Client: The target is a Vitreoscilla protein containing a copper resistance protein NlpE N-terminal domain, and the binder is a nanobody.

Target sequence: MKTLSFALACSFFLAACQYRTHAQIAANHARHQDHDHMREHLAYSMTGDTAENSLDWAGLYVGHIPCPECDSIRIDLELRPDKTYHLQEQHLTENRIHHQQQFTGRFEFDARQPSLIRLDAQAAQRIFFIGEGYAEARNRQTGAPLSNERSYRIAQIKAY

Starting nanobody: QVQLVESGGGLVQAGDSLRLSCAASGLTFSNYPVGWFRQAPGREREFVASISVLGTTNYGTDSVKGRFAISRDNAKNTMYLQMNSLKPEDTAVYYCAANGPYGLRYDYDYWGQGTQVTVSS

Predicted complex (target, then binder):
Amino acid sequence: MKTLSFALACSFFLAACQYRTHAQIAANHARHQDHDHMREHLAYSMTGDTAENSLDWAGLYVGHIPCPECDSIRIDLELRPDKTYHLQEQHLTENRIHHQQQFTGRFEFDARQPSLIRLDAQAAQRIFFIGEGYAEARNRQTGAPLSNERSYRIAQIKAY
Amino acid sequence: QVQLVESGGGLVQAGDSLRLSCAASGLTFSNYPVGWFRQAPGREREFVASISVLGTTNYGTDSVKGRFAISRDNAKNTMYLQMNSLKPEDTAVYYCAANGPYGLRYDYDYWGQGTQVTVSS
């Protein structure tokens, strides 16, 4: 039984962790919920389940995402345990590479949305959501999904 | 840190030409869709022109198409907007912008501070 497991279930628990609230649902009443249920988020242990502490996030992710002006972009993303990365992007049309680029650097888990990682300025601060066995490219400014209709997920093909 | 810096704006007369430049630091233009937007007083910002990673150009309105030309010099990490046959209605602050990776058309993450273009009749 997980002692700290509100794993992955509720985005409202992803509030800024350094501010120790986590799930500051301020419009709540002073009922039983305010007094008892959320006291487990004490100041001394401000951590909850996050992608960093709950998932085998290190490894190699590969997949194809939508391309507005080509058939697809192939993404090869390597996340290393020391928080470094390698990212390769290949713009493909009819199985041919029309453009490719590579980035290396460091990444961090986002303090306000702990399932997101942010690559450094070398990769223009690209954001990926880290899920169970996959990553998903996200809007860099908001962390939101890029589309409701097209998949931006890449599969973890090797875990370290 | 990504910075985009526009230059080349100014006051010109109708019929004149003007070339805007946008220099980037912290971001390699050839790896991102990049473009120009403008905003006249009291109006919403409007799309002027873009150039994709693959070099495909797009223009906002018919009045811009044929008079303006976007280009990119990857060796200088600089984008240009050549504006010909300028009209008073081209008066605006012009912004360069770079799209975020994997972003939708017109979903630009990085913006310059803008350069004023004023066209007198």
């Amino acid at each position: 039984m997980k002692t700290l497991s509100f794993a992955l279930a509720c985005s409202f628990f992803l509030a800024a962790c350094q501010y120790r609230t986590h799930a500051q649902i301020a419009a709540n009443h002073a009922r039983h919920q305010d007094h008892d249920h959320m006291r487990e988020h004490l100041a001394y242990s401000m951590t909850g389940d996050t992608a960093e502490n709950s998932l085998d996030w290190a490894g190699l992710y590969v997949g194809h995402i939508p391309c507005p002006e080509c058939d697809s972009i192939r993404i090869d993303l390597e996340l290393r345990p020391d928080k470094t990365y390698h990212l390769q992007e290949q713009h493909l049309t009819e199985n041919r590479i029309h453009h490719q680029q590579q980035f290396t650097g460091r990444f961090e888990f986002d303090a306000r949305q702990p399932s997101l990682i942010r690559l450094d300025a070398q990769a223009a601060q690209r954001i990926f959501f880290i899920g169970e066995g996959y990553a998903e490219a996200r809007n860099r400014q908001t962390g939101a999904p890029l589309s409701n209709e097209r998949s931006y997920r890449i599969a973890q093909i090797k875990a370290y | 840190q990504v910075q985009l810096v526009e230059s080349g704006g100014g006051l010109v007369q109708a019929g004149d030409s003007l070339r805007l430049s946008c220099a980037a630091s912290g971001l390699t233009f050839s790896n991102y869709p990049v473009g120009w937007f403008r905003q006249a007083p009291g109006r919403e910002r409007e799309f002027v022109a873009s150039i994709s990673v693959l070099g495909t150009t797009n223009y906002g309105t018919d009045s811009v198409k044929g008079r303006f030309a976007i280009s990119r010099d990857n060796a200088k990490n600089t984008m240009y907007l050549q504006m010909n046959s300028l009209k008073p209605e081209d008066t605006a602050v012009y912004y360069c912008a770079a799209n975020g990776p994997y972003g939708l058309r017109y979903d630009y993450d990085y913006w310059g501070q803008g350069t004023q273009v004023t066209v007198s009749s």

What is the site like?

Consultant: It spans several strands and neighbouring loops, mixing hydrophobic, polar and charged side chains. Numbering is sequential along each chain, with no antibody scheme. All structures and effects on binding here are computational judgements from a modelled interface, not measurements. Each trial is compared with the template, the best design so far. That is initially the starting nanobody, which the predictions cannot place reliably on the target.

Client: The first trial combines Y32E in CDR1 with S52R in CDR2. What happens?

Consultant: The predicted effect is neutral, so the template stays. Binder E32 forms a salt bridge with target R140, and binder R52 rests against target E69. The charges are complementary, yet bring no overall advantage.

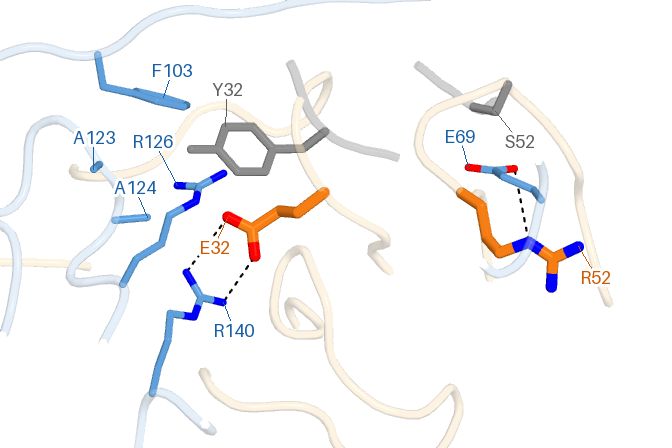
Y32E and S52R, with old side chains gray, new ones orange and target residues, including E69, R126 and R140, blue. In every panel, a dashed line is a polar contact in that particular model; the discussion ignores those that don't recur across predictions.

Client: What about Y32T with Y102G in CDR3?

Consultant: The pair has a negative predicted effect. Two aromatic rings are removed, but neither design has a dependable pose, so no lost contact can be blamed.

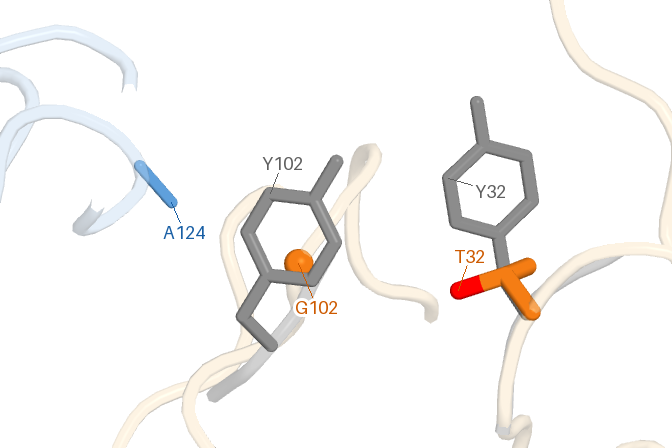
Y32T and Y102G, with target A124.

Client: And P33V in CDR1?

Consultant: The predicted effect is negative. Valine lifts proline's restraint on the backbone, which might loosen the loop, but the placement remains too uncertain to tell.

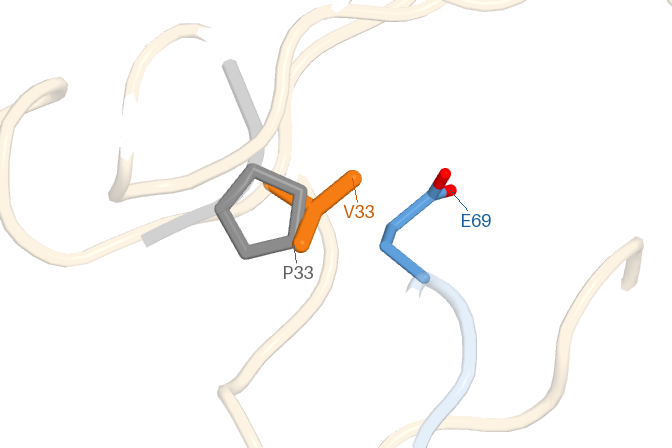
P33V, with target E69.

Client: How does Y102G do alone?

Consultant: It comes out negative in the prediction. Still without a settled pose, this suggests that the tyrosine offers something glycine cannot, perhaps a broad surface for packing.

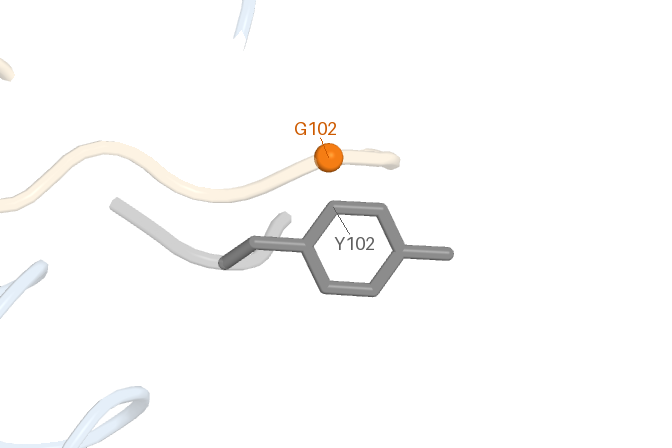
Y102G, with no target residue close enough to draw.

Client: What does Y106N in CDR3 do?

Consultant: The predicted effect is negligible, and the template stands. A small amide replaces the ring, and the nanobody still finds no definite position.

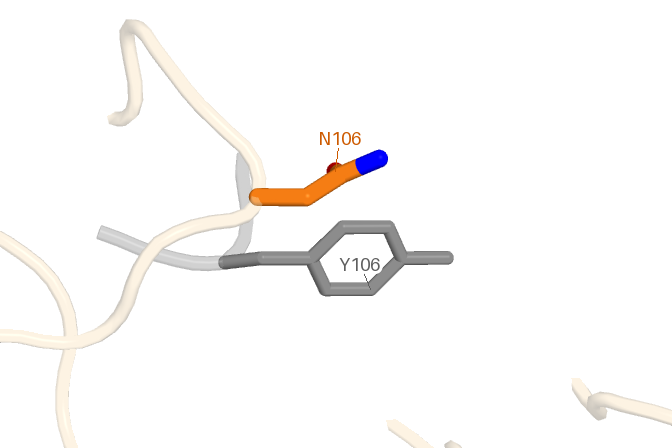
Y106N, with no target residue close enough to draw.

Client: And S52R by itself?

Consultant: Alone, its predicted effect is negative, and there is no trustworthy pose to explain why. Y32E may have offset a cost of the arginine in the first trial.

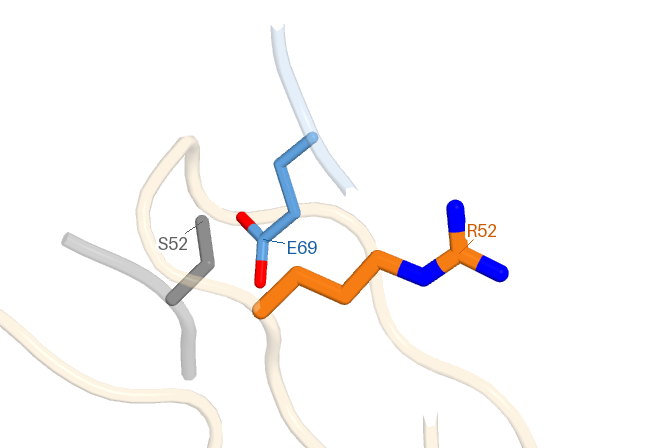
S52R, with target E69.

Client: What about G26L in CDR1?

Consultant: The prediction is essentially unchanged. The added hydrophobic side chain does not settle the nanobody onto the target, and it is not kept.

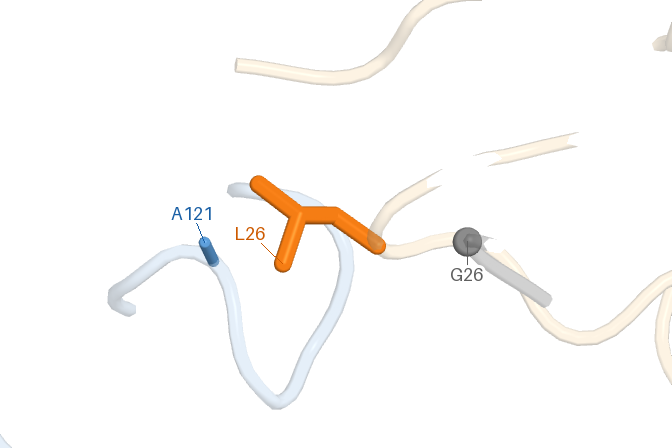
G26L, with target A121.

Client: How does P101I in CDR3 fare together with Y102G?

Consultant: The predicted effect is negative, with the pose unresolved before and after. Y102G is already unfavorable alone, so this says little about the isoleucine.

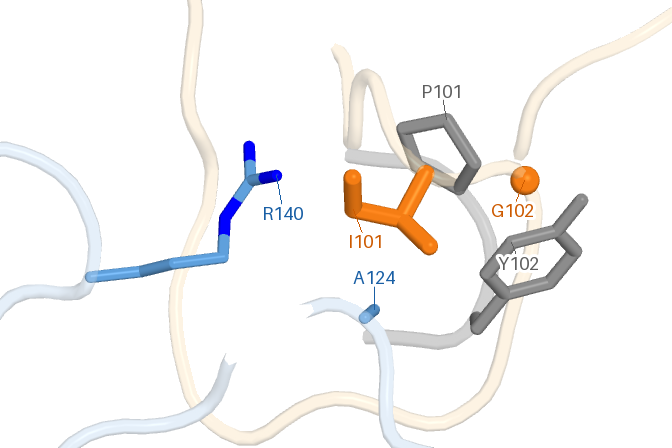
P101I and Y102G, with target A124 and R140.

Client: What happens with S52G?

Consultant: The predicted effect is strongly positive, and this becomes the template. The nanobody now takes a defined pose. Binder G52 only grazes target E69, while nearby binder L54 packs against E69 and H98 and hydrogen-bonds to E69 through its backbone. Since glycine beats serine and arginine alone does worse, I infer that removing the side chain gives CDR2 the room or flexibility to fit against that target loop.

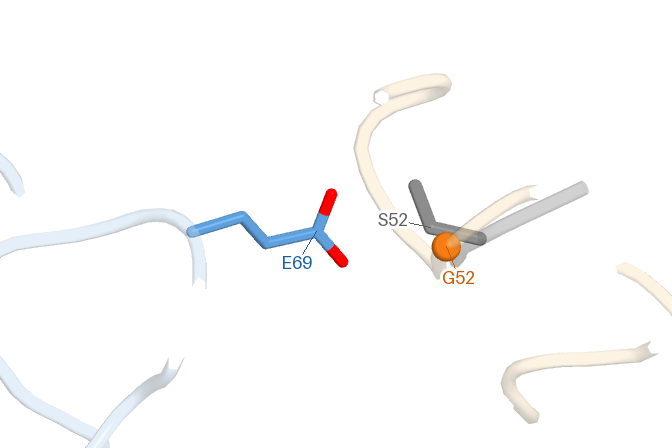
S52G, with target E69.

Client: On that template, what does S30G in CDR1 do?

Consultant: Here the prediction turns negative. Binder S30 lightly touches target H99, whereas glycine holds no lasting contact. Binder Y32 also loses its hydrogen bond to target R126, and binder V53 its packing on target H91, though binder D109 gains packing on target R140. The serine may help hold CDR1 in a shape that supports the surrounding contacts.

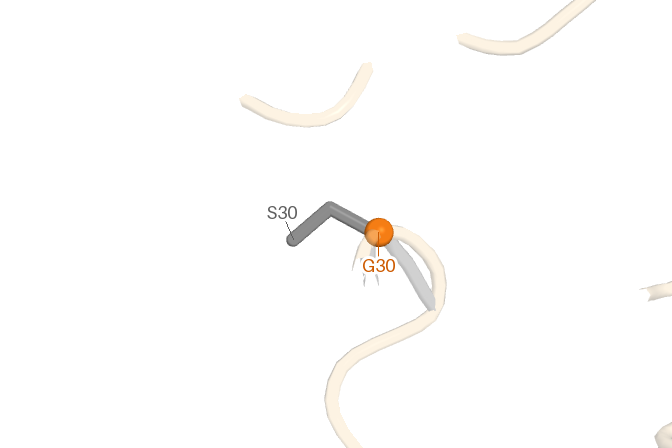
S30G, with no target residue close enough to draw.

Client: And L104K in CDR3?

Consultant: A large negative effect is predicted. Binder L104 packs against target L146, and with lysine the nanobody no longer has a reliable pose. A charged group is probably a poor partner for that hydrophobic surface.

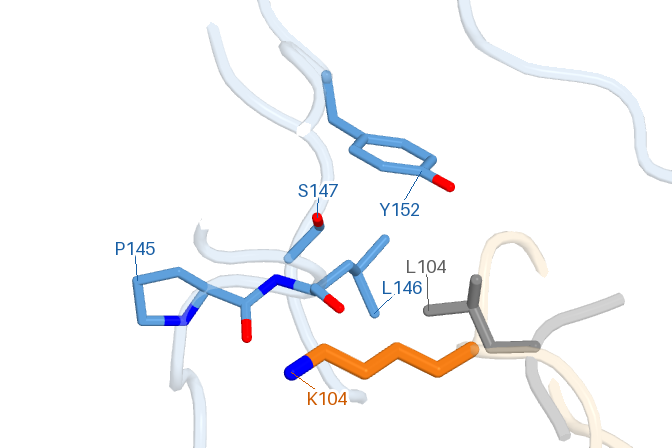
L104K, with target P145, L146, S147 and Y152.

Client: What about N31E in CDR1 with L54N in CDR2?

Consultant: Together they are strongly negative in the prediction. Binder N31 hydrogen-bonds to target H99 and Q101, and binder L54 lies against target E69 and H98; after the substitutions, the pose is uncertain. Glutamate cannot donate hydrogen bonds as the amide does, and asparagine offers less nonpolar surface than leucine. Either or both could be responsible.

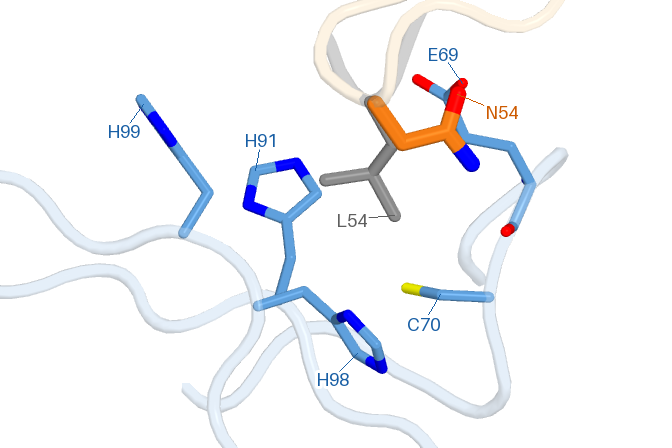
L54N, with target E69, C70, H91, H98 and H99.

Client: How do G100L and D109Q, both in CDR3, fare?

Consultant: Their predicted effect is large and positive, and both join S52G in the template. Binder G100 only brushes target R140, whereas L100 packs against target R126. Binder D109 has a salt bridge to R140 and packs on target Q141. Q109 gives up the bridge but packs on target N139 and R140, hydrogen-bonds to the R140 backbone, and bonds to Q141 through its own backbone.

Elsewhere, binder V2 and Y110 gain contact with target A124, while binder T56 loses its hydrogen bonds and packing with target E69. The broader fit seems to outweigh those losses, though neither substitution can be credited alone.

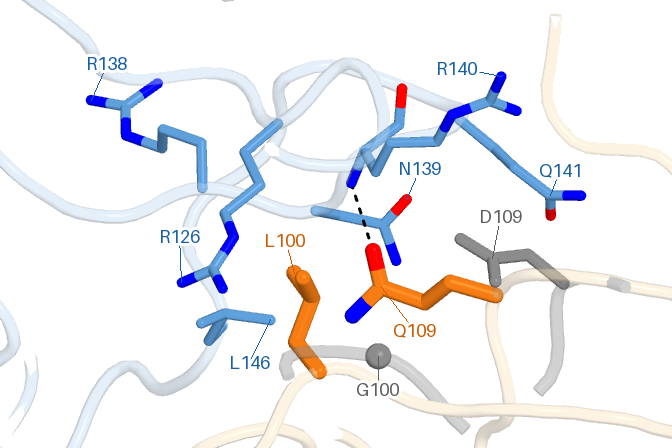
G100L and D109Q, with target R126, N139, R140 and Q141.

Client: What does L100I with G103D, also in CDR3, do?

Consultant: The predicted effect is sharply negative. In the template, binder L100 rests on target R126 and binder G103 just reaches target P68; the variant cannot be placed with confidence. Isoleucine branches closer to the backbone, and aspartate adds bulk and charge, but this trial cannot separate the two.

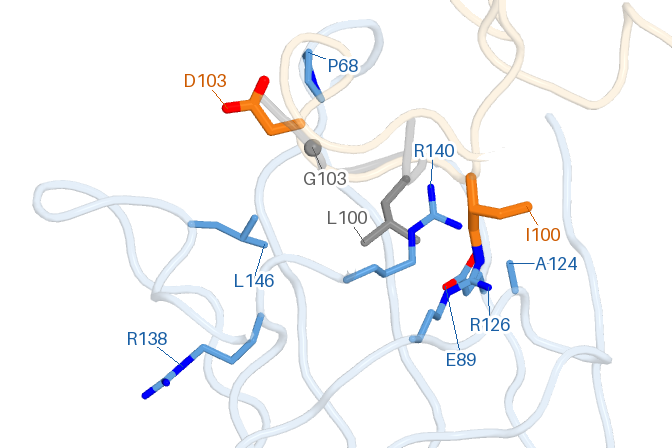
L100I and G103D, with target P68, E89, R126 and R140.

Client: And G103S alone?

Consultant: That too has a strongly negative predicted effect, and the defined pose disappears. The glycine's faint contact with target P68 hardly explains so much. More likely, CDR3 needs a backbone shape or tight clearance that only glycine allows, which could also account for the result with aspartate.

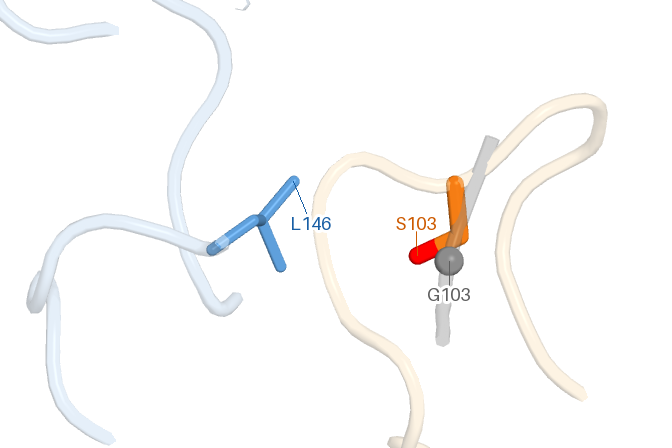
G103S, with target L146.

Client: What about T56L in CDR2 with L100Y?

Consultant: The predicted effect is about nil, so the template is unchanged. Binder L56 packs on target E69, which T56 only skims. Binder Y100 keeps the packing on target R126, extends it to R140 and L146, and hydrogen-bonds to the backbone of target I127 and R138. Binder Y102 also gains packing on target I75 and a backbone hydrogen bond to target Y152. There is apparently room for a ring at 100, but the contacts do not explain why so many additions bring no gain.

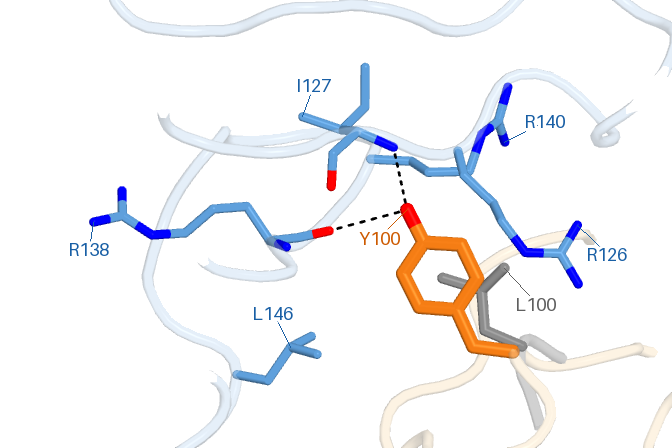
L100Y, with target R126, I127, R138, R140 and L146.

Client: And T56K with L104I?

Consultant: No appreciable effect is predicted, and neither is kept. Binder K56 makes no stable contact despite the acidic target E69 near T56, and binder L54 loses its packing on E69. Binder I104 packs on target L146, where L104 in this template only lightly touches L146 and Y152. Set beside the lysine result, this suggests that 104 accepts another hydrophobic side chain, although the two substitutions could mask each other.

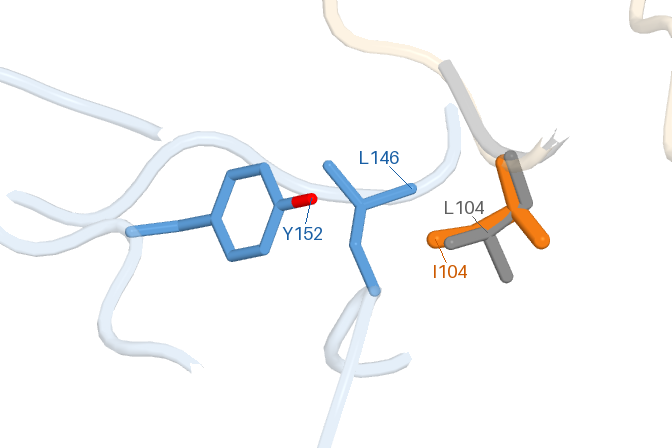
L104I, with target L146 and Y152.

Client: Which design is best overall?

Consultant: The one carrying S52G, G100L and D109Q. Its predicted binding is far better than that of the start, with moderate confidence in the modelled interface.

Final sequence: QVQLVESGGGLVQAGDSLRLSCAASGLTFSNYPVGWFRQAPGREREFVASIGVLGTTNYGTDSVKGRFAISRDNAKNTMYLQMNSLKPEDTAVYYCAANLPYGLRYDYQYWGQGTQVTVSS

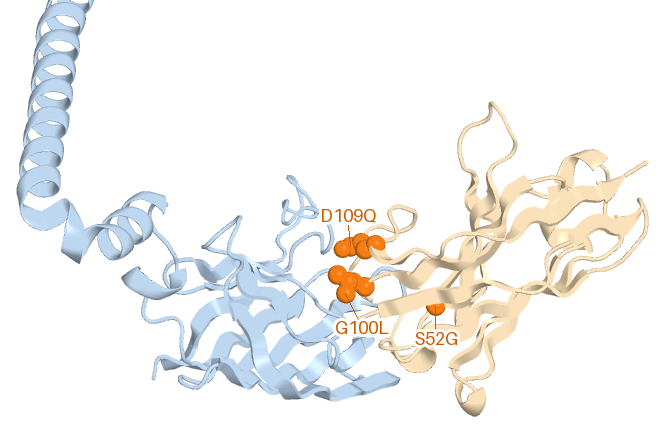
The whole final complex, with the target pale blue, the binder pale orange and side chains that differ from the start as orange spheres.

Client: What does this target want from a binder?

Consultant: The predictions favor a CDR2 that sits close to target E69, with glycine at binder 52. The backbones of binder V53 and L54 hydrogen-bond to E69, while these nonpolar residues pack on target H91, H98 and H99. In CDR1, they favor keeping S30, the N31 amide that bonds to target H99, and the Y32 ring that covers target A124 and bonds to R126.

In CDR3, they favor hydrophobic bulk around a glycine at 103. Binder L100 meets target R126, binder P101 meets target H91, and binder Y102 packs among target I65, I73, A137, L146 and Y152, with leucine or perhaps isoleucine suiting 104. Alongside L100, a neutral amide at 109 suits the target's N139 to Q141 loop, while binder Y110 and framework V2 hold target A124.

The predictions argue against serine or aspartate at 103, lysine at 104, arginine alone at 52, glycine at 30 or 102, valine at 33, and N31E combined with L54N. They favor close packing and backbone hydrogen bonds, and show no gain from the charges added in these trials.